Researcher: The target is a carrier domain-containing protein from Actinomycetes: MSNDVELEIMRYLESEFEDSGIDRCADIFALGYVNSLFALELVTFVERRFDITIGTDDLDLDNFRSVEAMARLVGTIRAAAGR

The starting nanobody is: EVQLLESGGGLVQAGDSLRLSCAASGRTDSIKITGWFRQAPGKEREFVAAIITVIGLKYYADSVKGRFTISRDNAKNTVYLQMNSLKPEDTAIYYCAADDNTDVGNPDDLENADYWGQGTQVTVSS

This is the structural model for those sequences.
Amino acid sequence: MSNDVELEIMRYLESEFEDSGIDRCADIFALGYVNSLFALELVTFVERRFDITIGTDDLDLDNFRSVEAMARLVGTIRAAAGR
Amino acid sequence: EVQLLESGGGLVQAGDSLRLSCAASGRTDSIKITGWFRQAPGKEREFVAAIITVIGLKYYADSVKGRFTISRDNAKNTVYLQMNSLKPEDTAIYYCAADDNTDVGNPDDLENADYWGQGTQVTVSS
Repeated sequence: MSNDVELEIMRYLESEFEDSGIDRCADIFALGYVNSLFALELVTFVERRFDITIGTDDLDLDNFRSVEAMARLVGTIRAAAGR
Repeated sequence: EVQLLESGGGLVQAGDSLRLSCAASGRTDSIKITGWFRQAPGKEREFVAAIITVIGLKYYADSVKGRFTISRDNAKNTVYLQMNSLKPEDTAIYYCAADDNTDVGNPDDLENADYWGQGTQVTVSS
């Protein structure tokens, strides 16, 4: 479950950053590639790809700092929805 | 171009709550990020919290995580800082800052923001 989610997020980021070696725990905002437009695209990608709604309380940067963090968020939201 | 006005400060007791407001006027459509800094007497100004205007993505200093919440009301061009479980060490002048060109998640970039309010005093007595 989280492994498939991580792989998909990782592929998305590798395509966007043109970098094939993104560490699943690396803080992507510390890399300096992220502005407000990419942040919008990233949140939209996660919602659309994994068919979830990210509520206001979950729109916290810590949930989007890494592949691992985003996958954990997806898992948490799915568990709350009973799936 | 952009003017920021903080309000909501005051004197409270430890454990109390306060809500600060940062009202923006002028060319507010250019603002990409809004945040809060604070400065206690004899200390350097420190980052508290920020919100990315378009998507509502938020981030916090470790010292306030779980106690403070940043939010915004787009219709009022106002950003709020809800401060719960206040401690004497939260005593400071709180400044609102905003910018139209700041990398997300980097408080050092927001510390160099073009727009600052004049500050509002928060005093927490023990």

Where does it sit?

Modeller: Its CDR2 and CDR3 face the target's residues from F29 to V43 and T56 to R65, a mix of helices and loops. Numbering is sequential along each chain, not an antibody scheme. Every structure and outcome here is computed, and none is measured in an assay.

Researcher: Binder L57 in CDR2 rests against target L59, D60, L61 and F64. What does L57S do?

Modeller: Predicted affinity decreases sharply, and no reliable pose emerges. Serine is probably too small and polar for this largely hydrophobic patch.

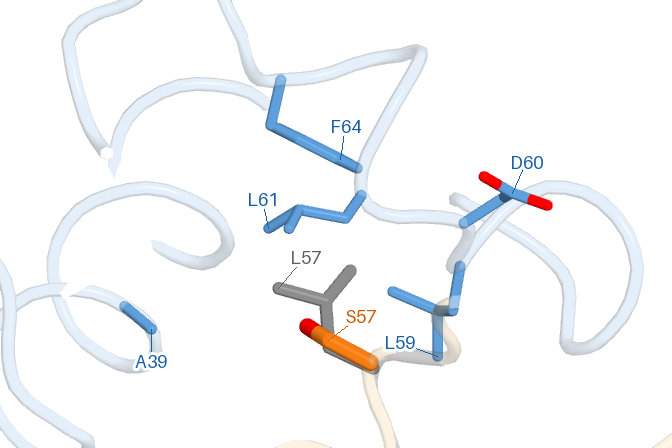
L57S near target L59, L61 and F64, with the old side chain gray, the new one orange and target residues blue. In every panel, a dashed line is a polar contact in that particular model; the text counts only contacts that most of the models share.

Researcher: And L57W with Y59R, whose tyrosine lies against target L61?

Modeller: The variant badly underperforms in silico, with no dependable placement. Tryptophan may crowd the patch, or arginine may suit the leucine poorly; the pair cannot separate these.

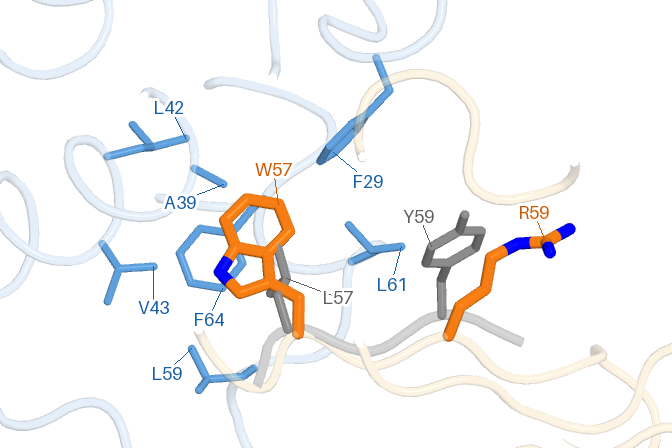
L57W and Y59R with target F29, L59, L61 and F64.

Researcher: I52, also in CDR2, contacts target S36. How about I52H?

Modeller: Predicted affinity decreases steeply, leaving the pose uncertain. A flat, polar ring may fit poorly where isoleucine supports the loop.

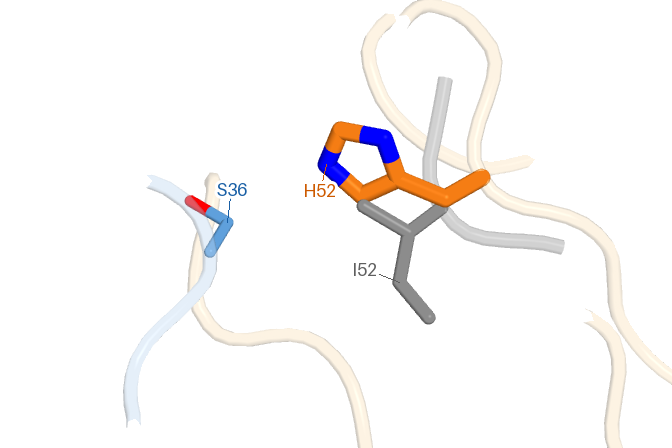
I52H beside target S36.

Researcher: What if I52L and L57H alter those two contacts together?

Modeller: This underperforms the parent, the best design so far, by a wide margin in silico. No convincing complex forms. Histidine plausibly disrupts the hydrophobic patch, though leucine's different branching could also matter.

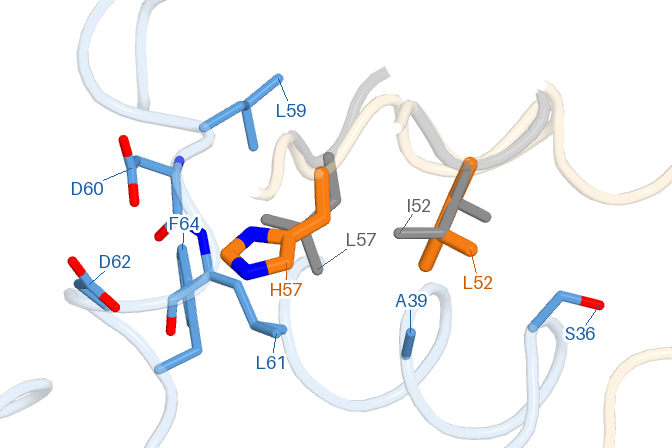
I52L and L57H with target S36, L59, L61 and F64.

Researcher: I52N comes with G105V, at a CDR3 glycine that grazes target L61. What happens?

Modeller: There is a large decrease in predicted affinity and no trustworthy pose. Losing the isoleucine may be responsible, but neither change is isolated.

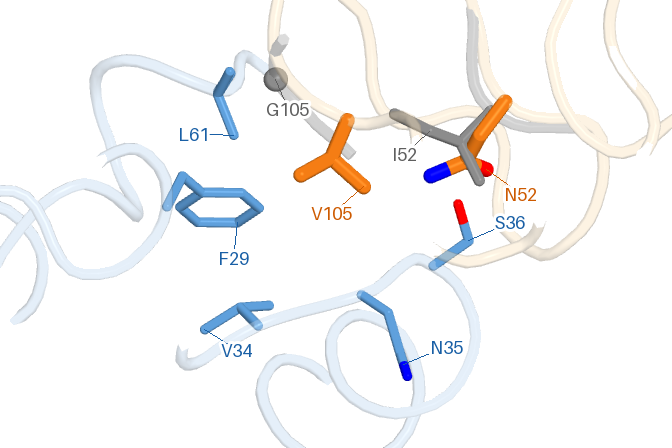
I52N and G105V with target F29, V34, N35, S36 and L61.

Researcher: I55 in CDR2 meets target A39 and L40. What about I55M with G105Y?

Modeller: Predicted affinity decreases. Methionine also reaches target V43, and tyrosine contacts target F29 and N35, but binder V104 loses those same two partners. Binder T102 gains a hydrogen bond while K58 loses one. The ring may simply displace its neighbour.

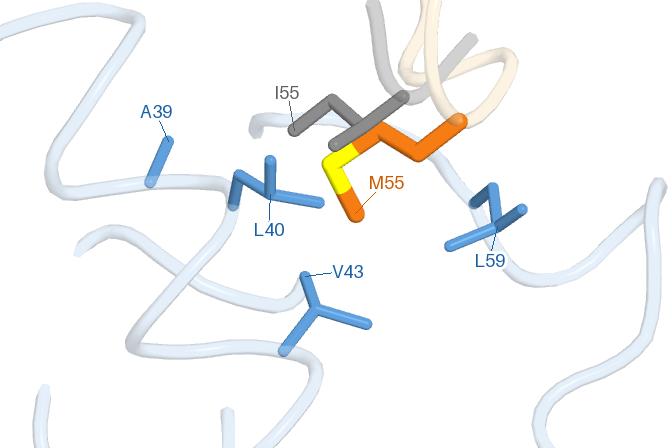
I55M with target A39, L40 and V43.

Researcher: K32 in CDR1 brushes target S36. V104 in CDR3 contacts target F29, N35, S36 and L61, and bonds backbone to backbone with V34. How do K32T and V104Y fare?

Modeller: They underperform in silico. Threonine remains marginal, tyrosine only skims target V34 and N35, and binder K58 loses a hydrogen bond. The ring seems too bulky, though both changes may contribute.

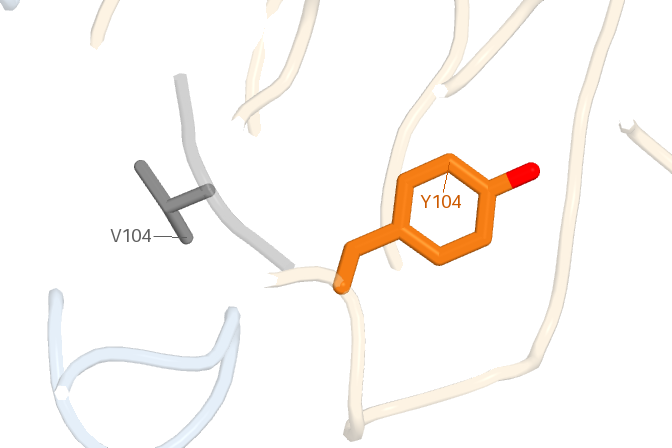
V104Y, with no target residue near enough to draw.

Researcher: G56 in CDR2 has only a glancing contact with target L59. And G56Y?

Modeller: Predicted affinity decreases. The contact stays just as faint, so it offers no explanation; the turn may need glycine's flexibility.

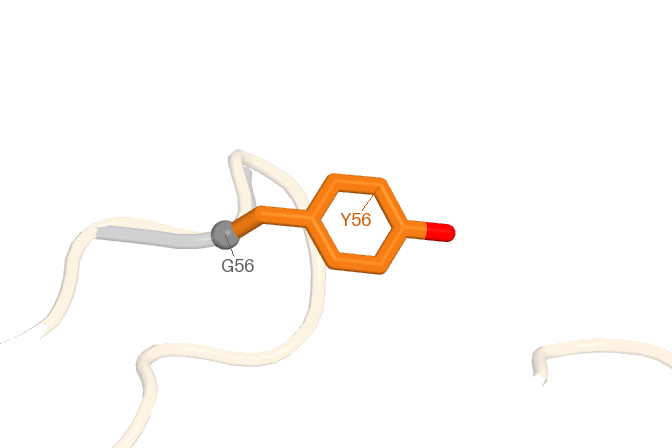
G56Y, with no target residue within drawing range.

Researcher: T102 in CDR3 has no consistent partner. What does T102D bring?

Modeller: It outperforms in silico and becomes the parent. Aspartate settles against target N35 and S36, hydrogen bonding to S36 through both backbone and side chain, while binder I55 shifts from target A39 to V43. S36 begins a helix, where a carboxylate is often well suited to accept hydrogen bonds.

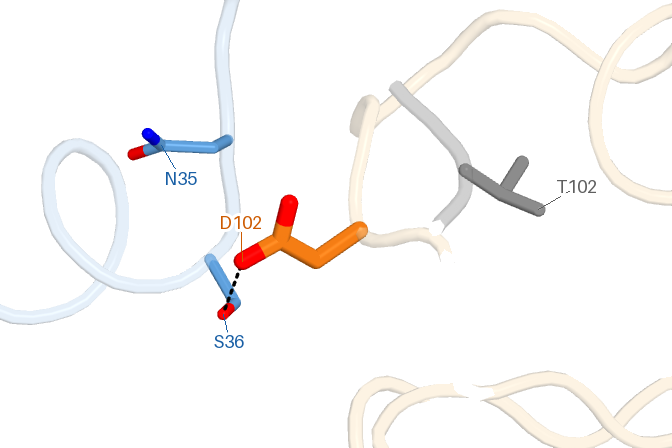
T102D with target N35 and S36.

Researcher: Neighbouring D103 lightly touches target V34 and N35. What about D103G?

Modeller: Predicted affinity is essentially unchanged, so the parent stays. Glycine only brushes target V34, suggesting this side chain contributes little.

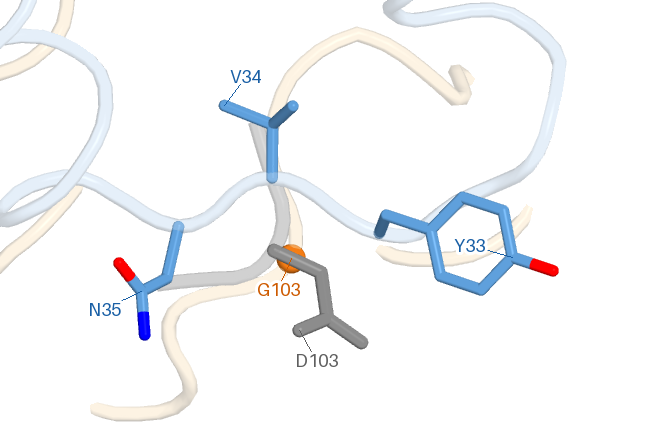
D103G with target Y33, V34 and N35.

Researcher: V104 still has its contacts from target F29 to L61 and its backbone bond to V34. How does V104P do?

Modeller: Predicted affinity increases greatly, and the change is carried forward. Proline nestles against target F29, V34 and N35, giving up S36, L61 and the backbone bond. The contacts alone don't explain the gain; the compact ring may stiffen CDR3 in a suitable shape.

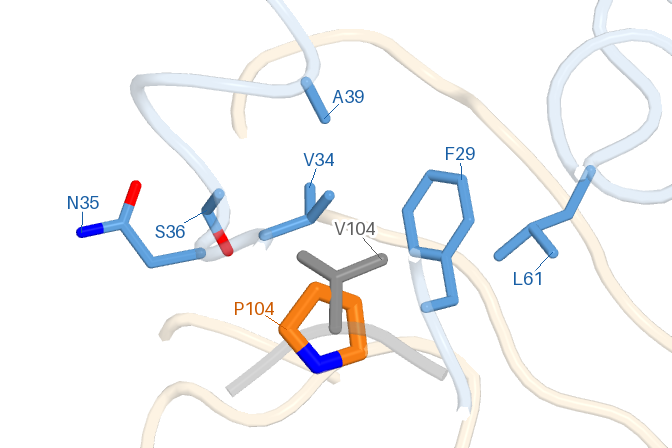
V104P with target F29, V34, N35 and S36.

Researcher: I55 now contacts target L40 and V43, and D102 hydrogen bonds to target S36. What about I55M with D102I?

Modeller: The variant underperforms heavily in silico. Methionine adds target A39, but isoleucine hardly reaches S36, and binder I52 and V54 lose contacts too. The missing hydrogen bonds are a likely cause, though the changes are confounded.

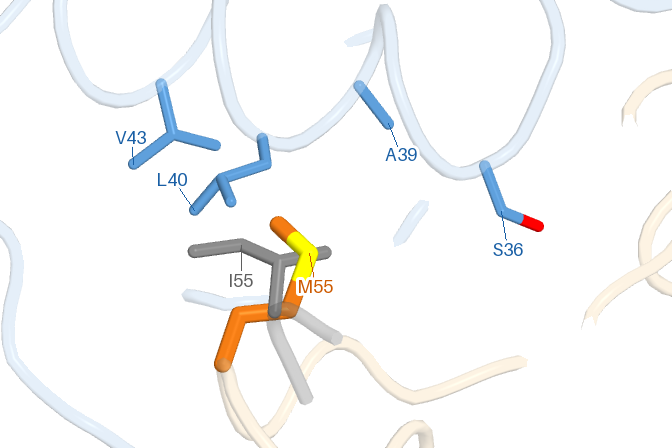
I55M with target S36, A39, L40 and V43.

Researcher: And D102L alone, replacing that aspartate against target N35 and S36?

Modeller: Again predicted affinity decreases sharply. A backbone bond to target S36 survives, but the side-chain bond goes, and binder V54 and P104 each lose a contact. This points to the carboxylate itself as valuable.

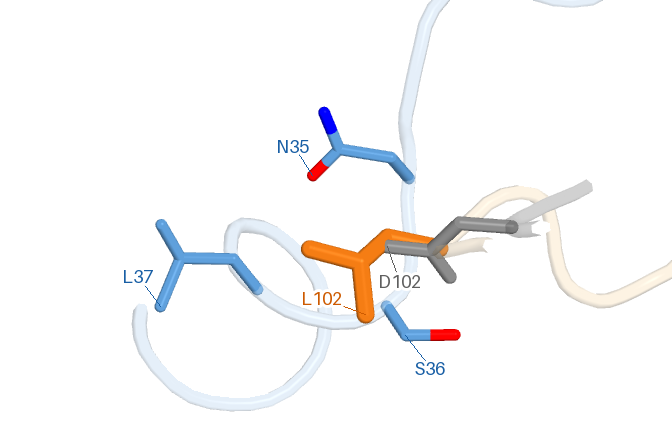
D102L with target N35, S36 and L37.

Researcher: K58 in CDR2 hydrogen bonds to the backbone of target T56 and L59, and pairs its own backbone with target L59 and L61. What does K58Y do?

Modeller: It underperforms in silico. The backbone pairing holds, but tyrosine bonds to target T56 and D57 and leans on L59 and D60, while binder L57 loses target D60. A positive, flexible side chain probably suits these carbonyls and their acidic surroundings better.

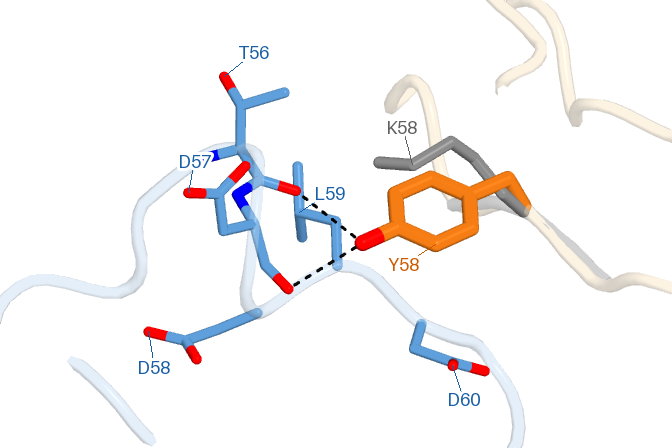
K58Y with target T56, D57, L59 and D60.

Researcher: And K58R, at the same lysine?

Modeller: Predicted affinity holds about level, and lysine stays. Arginine preserves the hydrogen bonds and also rests on target T56, consistent with either positive residue serving.

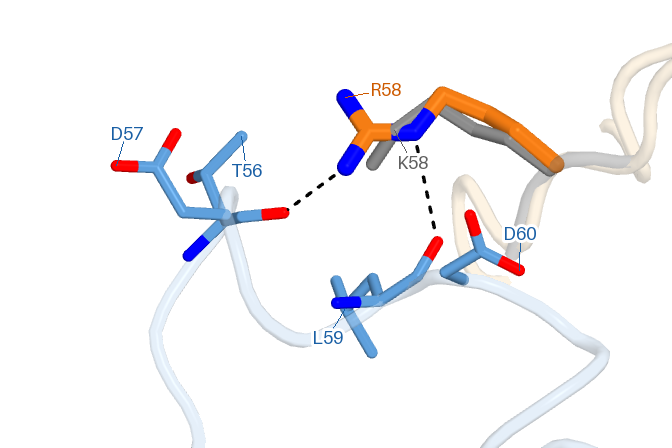
K58R with target T56, D57, L59 and D60.

Researcher: L57 still covers target L59, D60, L61 and F64. What about L57W alone?

Modeller: It underperforms severely in silico, with no credible pose. Tryptophan is hydrophobic, so the patch apparently selects for size and shape too.

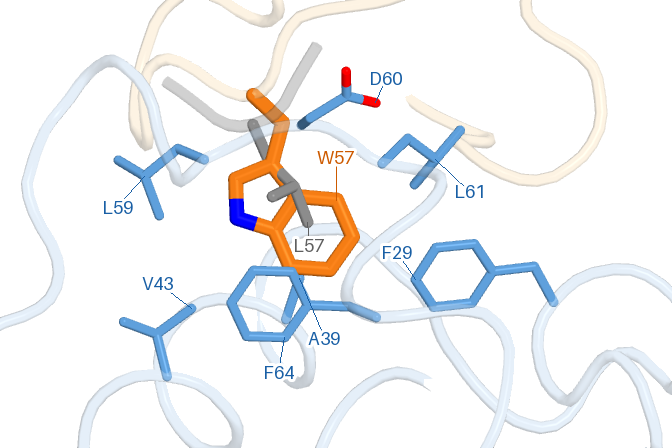
L57W with target F29, L59, L61 and F64.

Researcher: I55L and D102I alter the contacts with target L40 and V43, and with N35 and S36. How does that pair fare?

Modeller: The decrease in predicted affinity is large, and the placement is unresolved. Losing aspartate could account for it, so leucine at 55 cannot be judged separately.

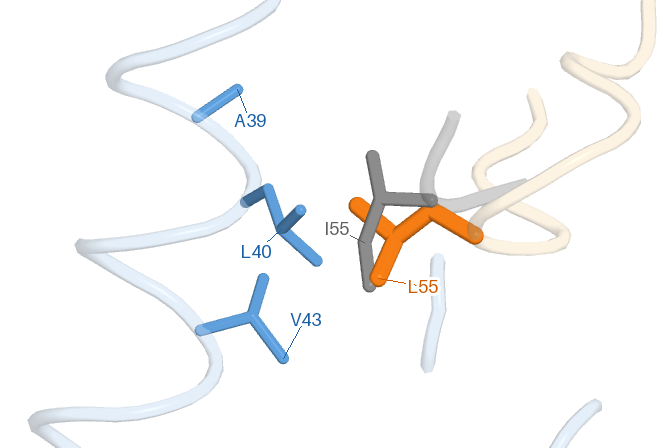
I55L with target A39, L40 and V43.

Researcher: What does L57S do to the patch around target F64 in this parent?

Modeller: It underperforms drastically in silico, again without a reliable pose. The CDR3 gains apparently cannot compensate for losing this leucine.

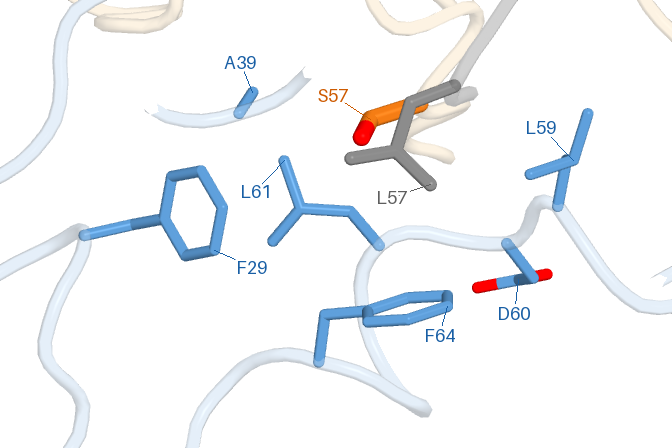
L57S with target F29, L59, L61 and F64.

Researcher: D100 in CDR3 has no stable contact, and G105 grazes target L61 and R65. What about D100T with G105I?

Modeller: Predicted affinity increases, and both are kept. Threonine stays out of contact, while isoleucine lies against target F29, V34 and N35 and bonds to V34's backbone. Binder P104 gains target G32 and P107 gains F29. In exchange, binder V54 and D102 lose contacts, and binder K65 nears the like-charged target R65. New hydrophobic burial plausibly helps, but neither change is tested alone.

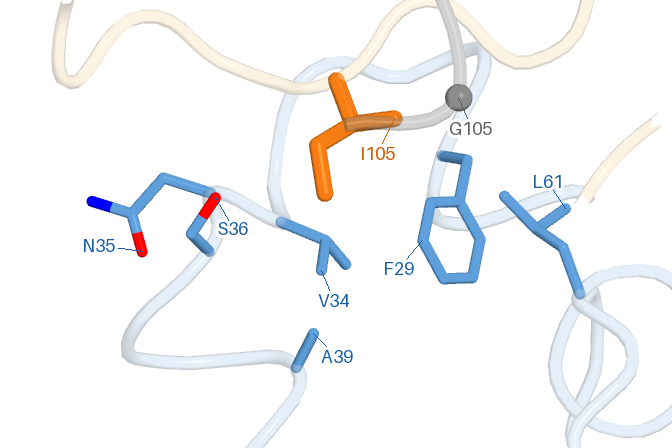
G105I with target F29, V34, N35 and L61.

Researcher: Which design is best overall?

Modeller: The one with D100T, T102D, V104P and G105I, which far outperforms the start in silico and has a confidently modelled interface: EVQLLESGGGLVQAGDSLRLSCAASGRTDSIKITGWFRQAPGKEREFVAAIITVIGLKYYADSVKGRFTISRDNAKNTVYLQMNSLKPEDTAIYYCAADTNDDPINPDDLENADYWGQGTQVTVSS

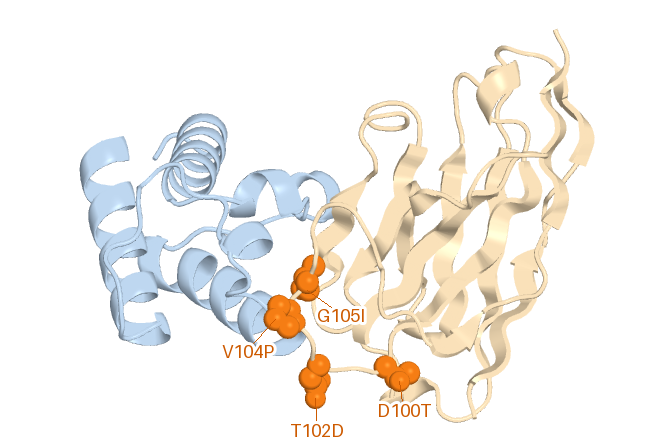
The final complex, target pale blue and binder pale orange, with changed side chains as orange spheres.

Researcher: So what does this target want from a binder?

Modeller: The predictions favor aliphatic CDR2 side chains: L57 on the target patch around L59, L61 and F64, I52 against target S36, and I55 on target A39, L40 and V43. They favor glycine at 56 and lysine or arginine at 58, with backbone pairing alongside. Binder Y59 on target L61 and the salt bridge from binder K65 to target D62 persist, though neither is tested alone.

In CDR3 they favor proline at 104, probably isoleucine at 105 against target F29 and V34, and aspartate at 102, although its contacts recede in the final model. They disfavor serine or tryptophan at 57, histidine at 52, leucine at 102, and tyrosine at 56 or 58.